# A minibinder interface on a ShKT domain-containing protein

The surface covered by the binder, on the ShKT domain-containing protein of Trichostrongylus colubriformis, ran from a hydrophobic N-terminal helix to a group of short helices and loops bearing aliphatic, aromatic and polar side chains. All structures and binding effects described here were computed, not measured, and may be mistaken.

Target sequence: MLFYVLIAFIALNVFTREGVMAQTCQDMIPSLCSNSYRKYCNDDILGNNVRGLCPQTCDSCPKA

Starting binder sequence: SEKKEELIRKIKEIQEMIARKLENGDDVDAEEILEKLSELKELPEVVEIVKDIIKTHDEEKALVAIHIILYQLIASLEASN

The predicted pose of the binder on its target:
Amino acid sequence: MLFYVLIAFIALNVFTREGVMAQTCQDMIPSLCSNSYRKYCNDDILGNNVRGLCPQTCDSCPKA
Amino acid sequence: SEKKEELIRKIKEIQEMIARKLENGDDVDAEEILEKLSELKELPEVVEIVKDIIKTHDEEKALVAIHIILYQLIASLEASN
């Protein structure tokens, strides 16, 4: 019940341009980051998430 | 719970189908991914969002978006114990 509401919020956040914050300077899915994901580093919809998952590929590594 | 772990496993399988398509050009498309997600029954809200993504974006962008959604969904399920 609350679990499914949380799932819906996560899916909506992808579309609301809220991103996954990169935790380290590490691509989380390297093979996809260097391939299909890299096209979307600055995409208006997906960019925040792609930069969070692929910080090395997108040159968006966190400073701290 | 065992039910949550089973759901996570099923979601990961679908996510790998997407990854293989994006990495290697496997013969699977976004409609097939939607069909697999619909079989899970636990995720009707996700299915509705995926339907919209498929309708409003080209195939590659749709698959990337769905892959991101499933990545975050898995992470949230694993954290929520």

Helix 4 of the 81-residue binder spanned both regions. Helix 3 lay against the target's N-terminal helix, while helix 1 reached target Phe3 at one end and target Ser31, Leu32 and Ser36 at the other. In each round, a script edited the current lead, the best binder so far, beginning with the starting design.

## Helix 3 and the flanks of helix 4

Round 1 introduced Ile49→Met/Glu60→His. Binder Ile49 had rested on target Ala11 and Phe15, while Glu60 had formed a salt bridge with target Lys39 and a hydrogen bond to target Tyr40. In the modelled complex, the pair was affinity-neutral and was not kept. Met49 touched target Ala11 and Leu12, and His60 lay against target Ser36, Lys39 and Tyr40. The histidine preserved the hydrogen bond, which may have helped offset the missing salt bridge.

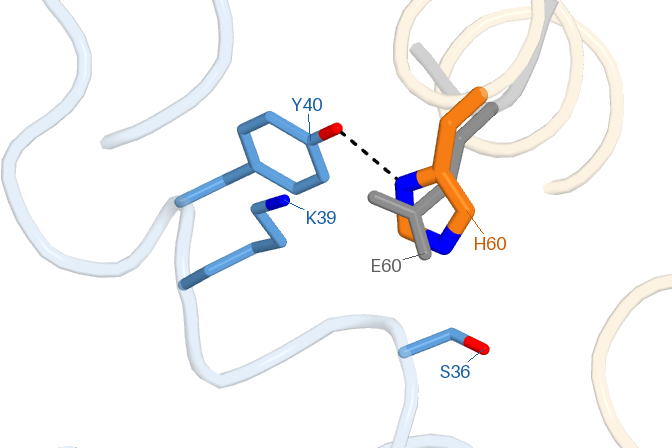
Glu60→His beside target Ser36, Lys39 and Tyr40, with the old side chain gray, the new one orange and target residues blue. The close-ups each come from a single predicted structure, whose polar contacts are dashed; only those that persist from model to model count as bonds in the text.

Round 2 made Glu45→Val, where the glutamate had leaned on target Ala8. According to the model, this likely had little effect on binding, and the current lead stood. Valine also reached Ala8, suggesting that this contact needed no charge.

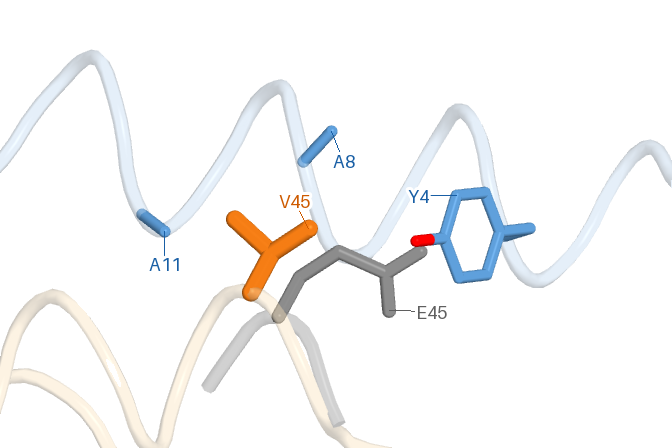
Glu45→Val with target Tyr4, Ala8 and Ala11.

Round 3 shortened the same neighbour of target Ala8 through Glu45→Asp. Carrying this edit, the binder was expected to attach about as firmly, so glutamate stayed. Asp45 made no lasting target contact, and binder packing on target Ile7 and Ile10 thinned. Position 45 apparently contributed little in this design.

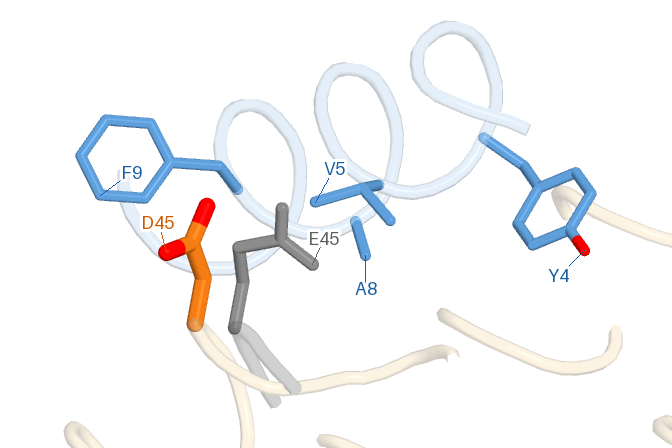
Glu45→Asp near target Tyr4, Val5, Ala8 and Phe9.

In round 4, Leu73→Ile altered a helix 4 residue lying against target Ile7. Predicted binding was preserved, and the edit was not adopted. Ile73 met the same partner, as seemed reasonable for an equally sized hydrophobic side chain.

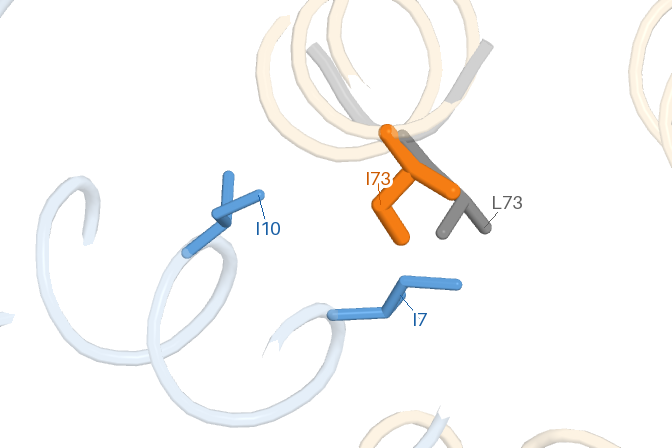
Leu73→Ile beside target Ile7 and Ile10.

Round 5 combined Glu42→Lys/Lys61→Val. Glu42, in a binder loop, had touched target Tyr4. Lys61, on helix 4, had contacted target Tyr40 and Leu46, with a backbone hydrogen bond to the former and a salt bridge to target Asp43. The computed verdict was a large loss, and both edits were dropped. The binder could no longer be placed reliably on the target. Removing the charge partner of Asp43 was a plausible cause, but the charge reversal at binder position 42 could also have contributed.

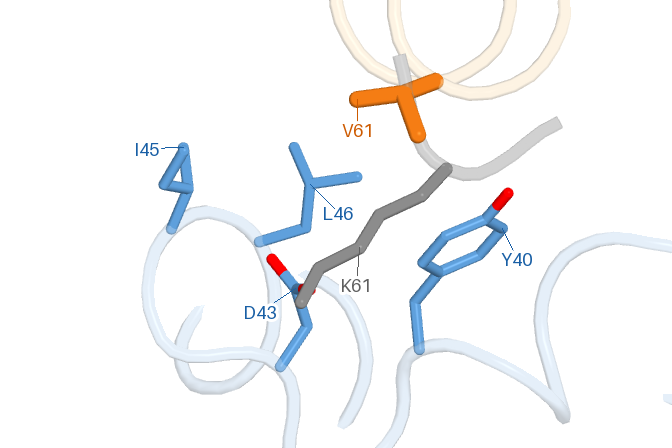
Lys61→Val with target Tyr40, Asp43, Ile45 and Leu46.

Round 6 put an aromatic ring at the helix 3 position touching target Ala8, through Glu45→Tyr. Following this edit, predicted binding was essentially unaltered, and the current lead remained. Tyr45 still contacted only Ala8, so its extra bulk seemed to find no use.

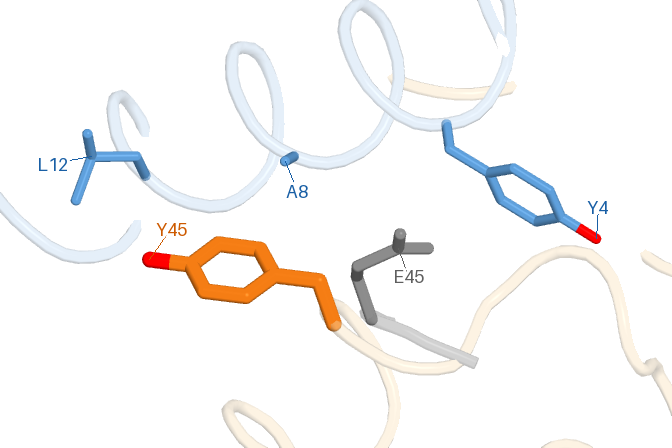
Glu45→Tyr near target Tyr4, Ala8 and Leu12.

## The middle of helix 4 and its surroundings

Round 7 tested Ile68→Lys, at a central residue nestled among target Val14, Tyr37, Asn49 and Leu53. For the modelled complex, this was a strongly affinity-reducing change and was rejected. No dependable bound arrangement emerged, probably because burying a charged amine in this largely hydrophobic pocket was costly.

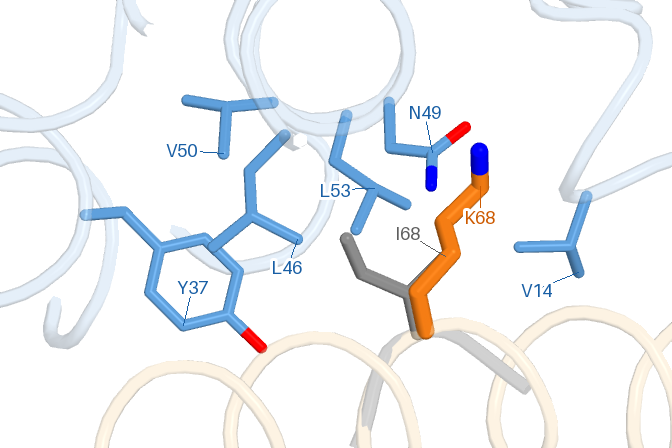
Ile68→Lys among target Val14, Tyr37, Leu46, Asn49, Val50 and Leu53.

Round 8 paired Ile49→Leu/Tyr71→Thr. Ile49 had met target Ala11 and Phe15, and Tyr71, on helix 4, had covered target Ile29 and Leu53. The model indicated that the pair likely diminished binding, and it was set aside. Leu49 kept its partners, whereas Thr71 fell out of steady contact. Loss of the aromatic ring was therefore the likelier cause, although neither edit was tried alone.

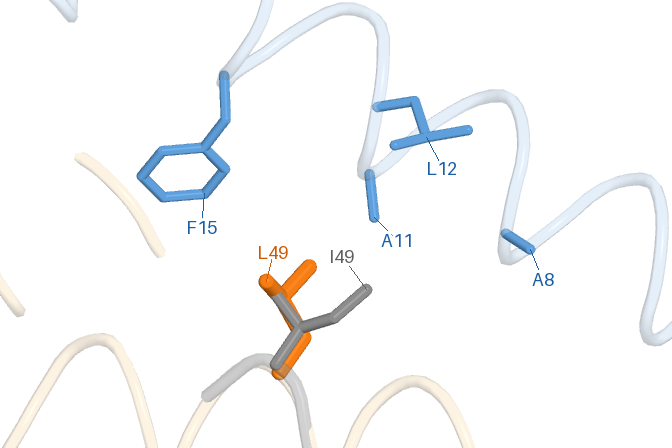
Ile49→Leu with target Ala8, Ala11, Leu12 and Phe15.

Round 9 made His57→Gln in the loop before helix 4, where histidine had only grazed target Phe15 and Ile45. With glutamine, the binder was predicted to hold with similar firmness, and the current lead was retained. Gln57 merely brushed target Ile45, consistent with a peripheral position.

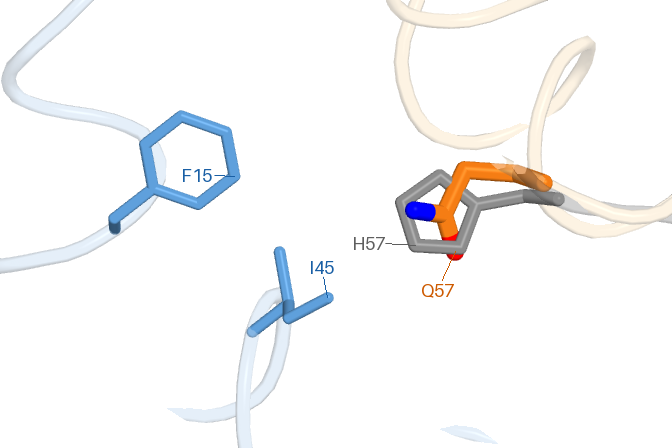
His57→Gln near target Phe15 and Ile45.

Round 10 examined Ile49→Met alone, at the helix 3 contact with target Ala11 and Phe15. Computed binding was maintained, and the edit was not carried forward. Met49 touched only Ala11, suggesting that reaching Phe15 from here was dispensable.

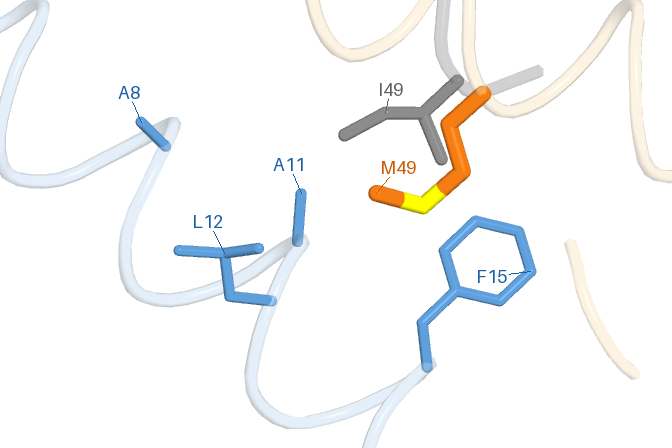
Ile49→Met with target Ala8, Ala11, Leu12 and Phe15.

Round 11 brought Ile68→Phe/Leu73→Asp. Ile68 had occupied the pocket of target Val14, Tyr37, Asn49 and Leu53, and Leu73 had adjoined target Ile7. The prediction came out as a large loss, and the pair was discarded. The complex was too uncertain for contacts to be assigned. The ring may have crowded the pocket, the carboxylate may have been ill suited to the target's hydrophobic helix, or both.

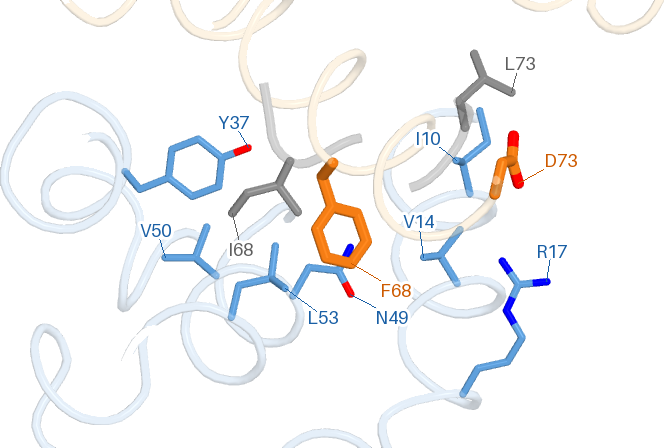
Ile68→Phe/Leu73→Asp with target Ile10, Val14, Arg17, Tyr37, Asn49, Val50 and Leu53.

## Along the target's N-terminal helix and its Ser31–Ser36 patch

Round 12 introduced Pro44→Val at the start of helix 3, where proline had made no stable target contact. After this edit, predicted binding was enhanced, and the variant became the current lead. Val44 also stayed clear of the target, but binder Glu45, Ile69 and Gln72 newly reached target Leu12, Phe15 and Val14, respectively. Binder Lys61 lost its backbone hydrogen bond to target Tyr40, and binder Ile68 left target Leu53. The benefit was presumably indirect, with removal of the rigid proline letting the helices settle differently.

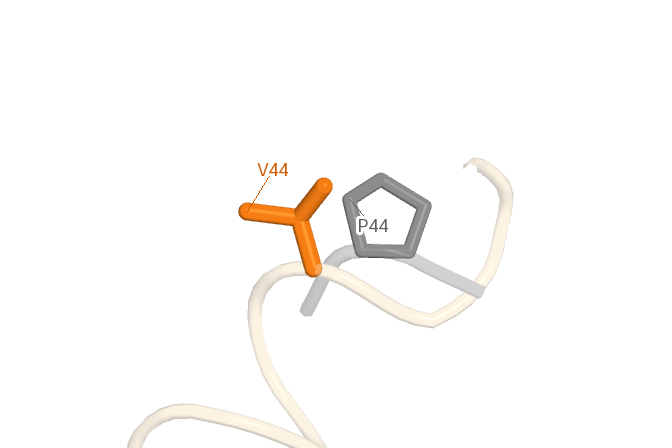
Pro44→Val, with no target residue close enough to be drawn.

Round 13 applied Leu22→Val to a helix 1 residue resting on target Leu32 and Ser36. In the computed complex, the edit was sharply affinity-reducing, so leucine stayed. Val22 kept the same partners, while binder Ala19 gained target Leu32 and binder Glu45 lost target Leu12. These shifts did not explain so large an effect, although valine's shorter reach and weaker helix preference may have mattered.

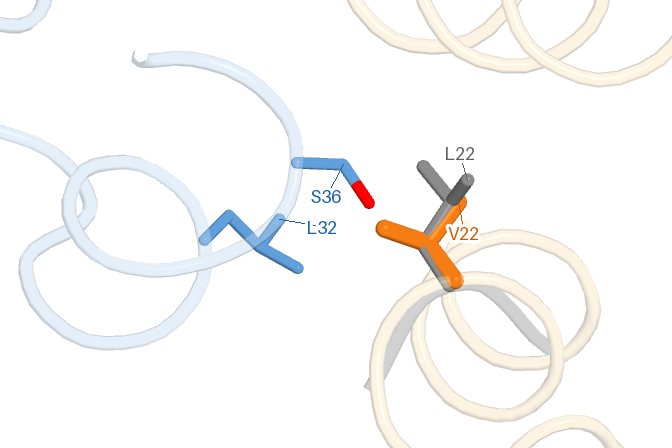
Leu22→Val beside target Leu32 and Ser36.

Round 14 joined His57→Gly/Leu73→Val. The loop histidine had skimmed target Ile45, and the leucine had touched target Ile7. By the model's account, the pair likely enhanced binding, and it joined Val44 in the current lead. Gly57 had no steady partner, while Val73 contacted target Ile7 and Ile10. Binder Glu60 added a hydrogen bond to target Ser36, and binder Ser76 reached target Leu6. A smaller side chain may have allowed closer seating, or glycine may have relaxed the loop, but the contributions were not separated.

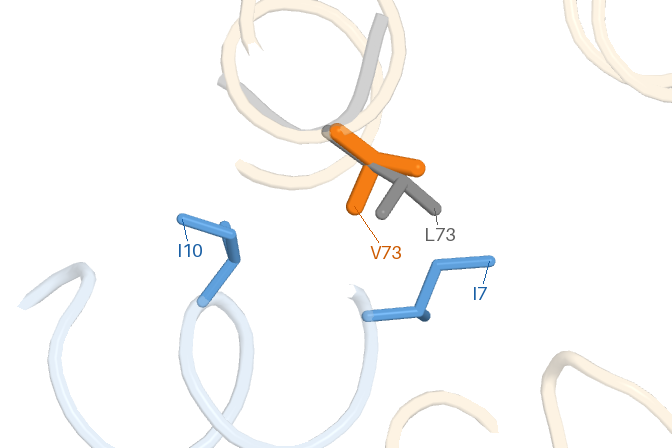
Leu73→Val beside target Ile7 and Ile10.

Round 15 tested Ile68→Tyr/Ser76→Leu on helix 4. Ile68 by then lay among target Phe15, Tyr37, Leu46 and Asn49, and Ser76 against target Leu6 and Ile10. Carrying both edits, the binder was expected to attach far less firmly, and neither was kept. Leu76 retained the serine's partners. Tyr68 met target Val14, Asn49 and Leu53, with a hydrogen bond to Asn49 and a backbone hydrogen bond to target Tyr37. Contacts with target Phe3, Leu12 and Val20 were lost elsewhere, suggesting that added bulk at either position displaced the binder.

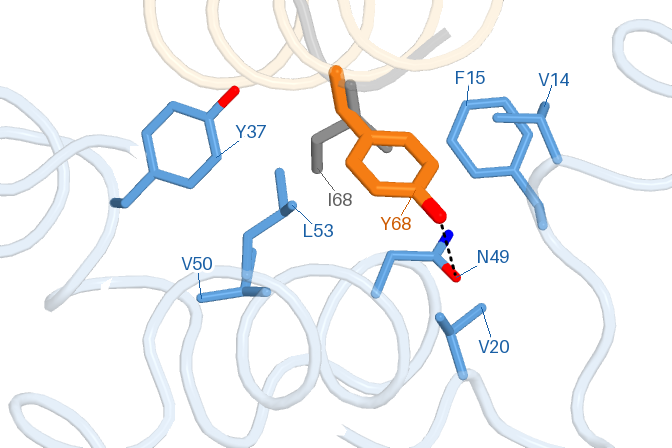
Ile68→Tyr among target Val14, Phe15, Val20, Tyr37, Asn49, Val50 and Leu53.

Round 16 made Glu23→His on helix 1, where glutamate had hydrogen-bonded to target Ser31 and touched target Leu32. Predicted binding was severely impaired, and the current lead stood. His23 only brushed target Ser31 and Asn35, and distant contacts with target Phe3, Ile7 and Ala8 were lost. Despite some new contacts nearby, losing the glutamate's hydrogen bond may have unsettled the binder's orientation.

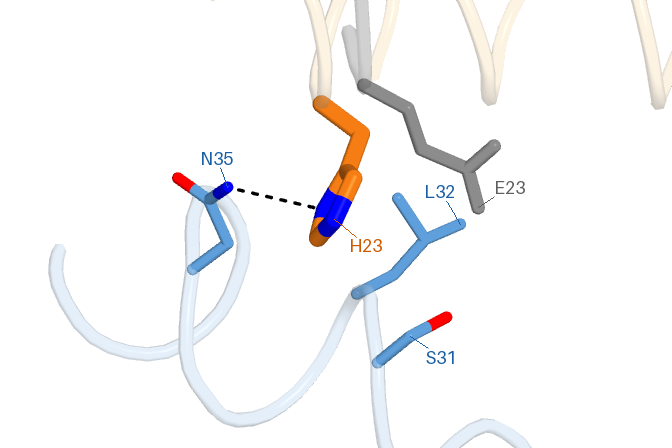
Glu23→His near target Ser31, Leu32 and Asn35.

Round 17 tried Ile53→Leu, at a helix 3 residue in faint contact with target Phe15. The computed verdict was neutral, and isoleucine remained. The leucine had no persistent target contact, so there had probably been little to lose.

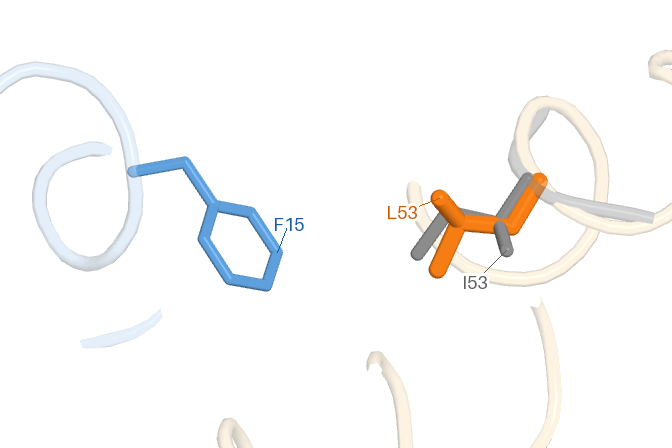
Ile53→Leu near target Phe15.

Round 18 combined Glu23→Lys/Glu45→Asp. Glu23 had engaged target Ser31 and Leu32, and Glu45 by then spanned target Ala8, Ala11 and Leu12. Following these edits, predicted binding was greatly reduced, and both were rejected. Lys23 touched the same residues without the hydrogen bond, and Asp45 reached only Ala8. Rounds 3 and 16 pointed toward position 23 as the cause, although shortening Glu45 could have cost more once its contacts had broadened.

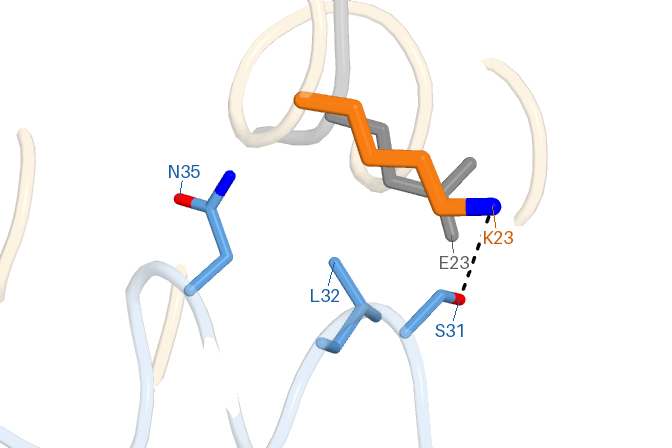
Glu23→Lys near target Ser31, Leu32 and Asn35.

## The interface as a whole

The best design came from round 14 and carried Pro44→Val/His57→Gly/Leu73→Val. It was predicted to bind far better than the starting design, through a confidently modelled interface.

Final binder sequence: SEKKEELIRKIKEIQEMIARKLENGDDVDAEEILEKLSELKELVEVVEIVKDIIKTGDEEKALVAIHIILYQVIASLEASN

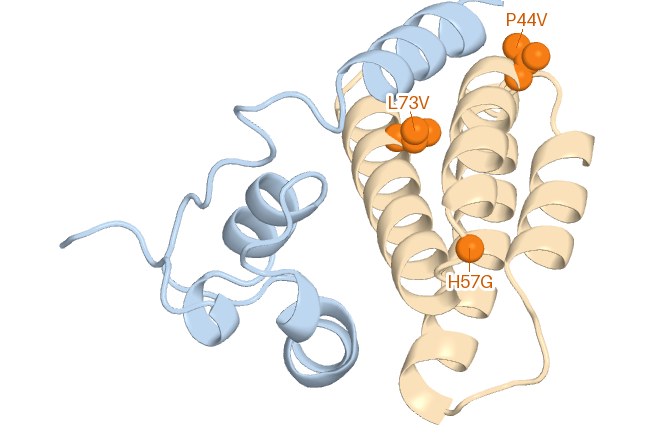
The final complex, with the target pale blue, the binder pale orange and side chains differing from the start shown as orange spheres.

The predictions favored a largely hydrophobic helix 4 face, with binder Ile68 in the pocket beside target Tyr37 and, probably, an aromatic residue at binder position 71 over target Ile29 and Leu53. Binder position 73 accepted leucine, isoleucine or valine against target Ile7. At the polar edge, the best design retained salt bridges from binder Glu60 and Lys61 to target Lys39 and Asp43, although the former appeared replaceable and the latter was never tested alone. On helix 1, the predictions favored a full-length leucine at position 22 and a hydrogen-bonding glutamate at 23, facing target Leu32 and Ser31.

Binder positions 45, 49 and 53 tolerated the single edits tried. Predicted gains came instead from valine in place of proline at 44, outside the contact surface, and from glycine at 57 together with valine at 73. The predictions argued against lysine at binder position 68, valine at 22 and histidine at 23. With less certainty, because the evidence came from paired edits, they also disfavored aromatic bulk at 68, a small side chain at 71, a carboxylate at 73, lysine at 23 and removal of the lysine at 61.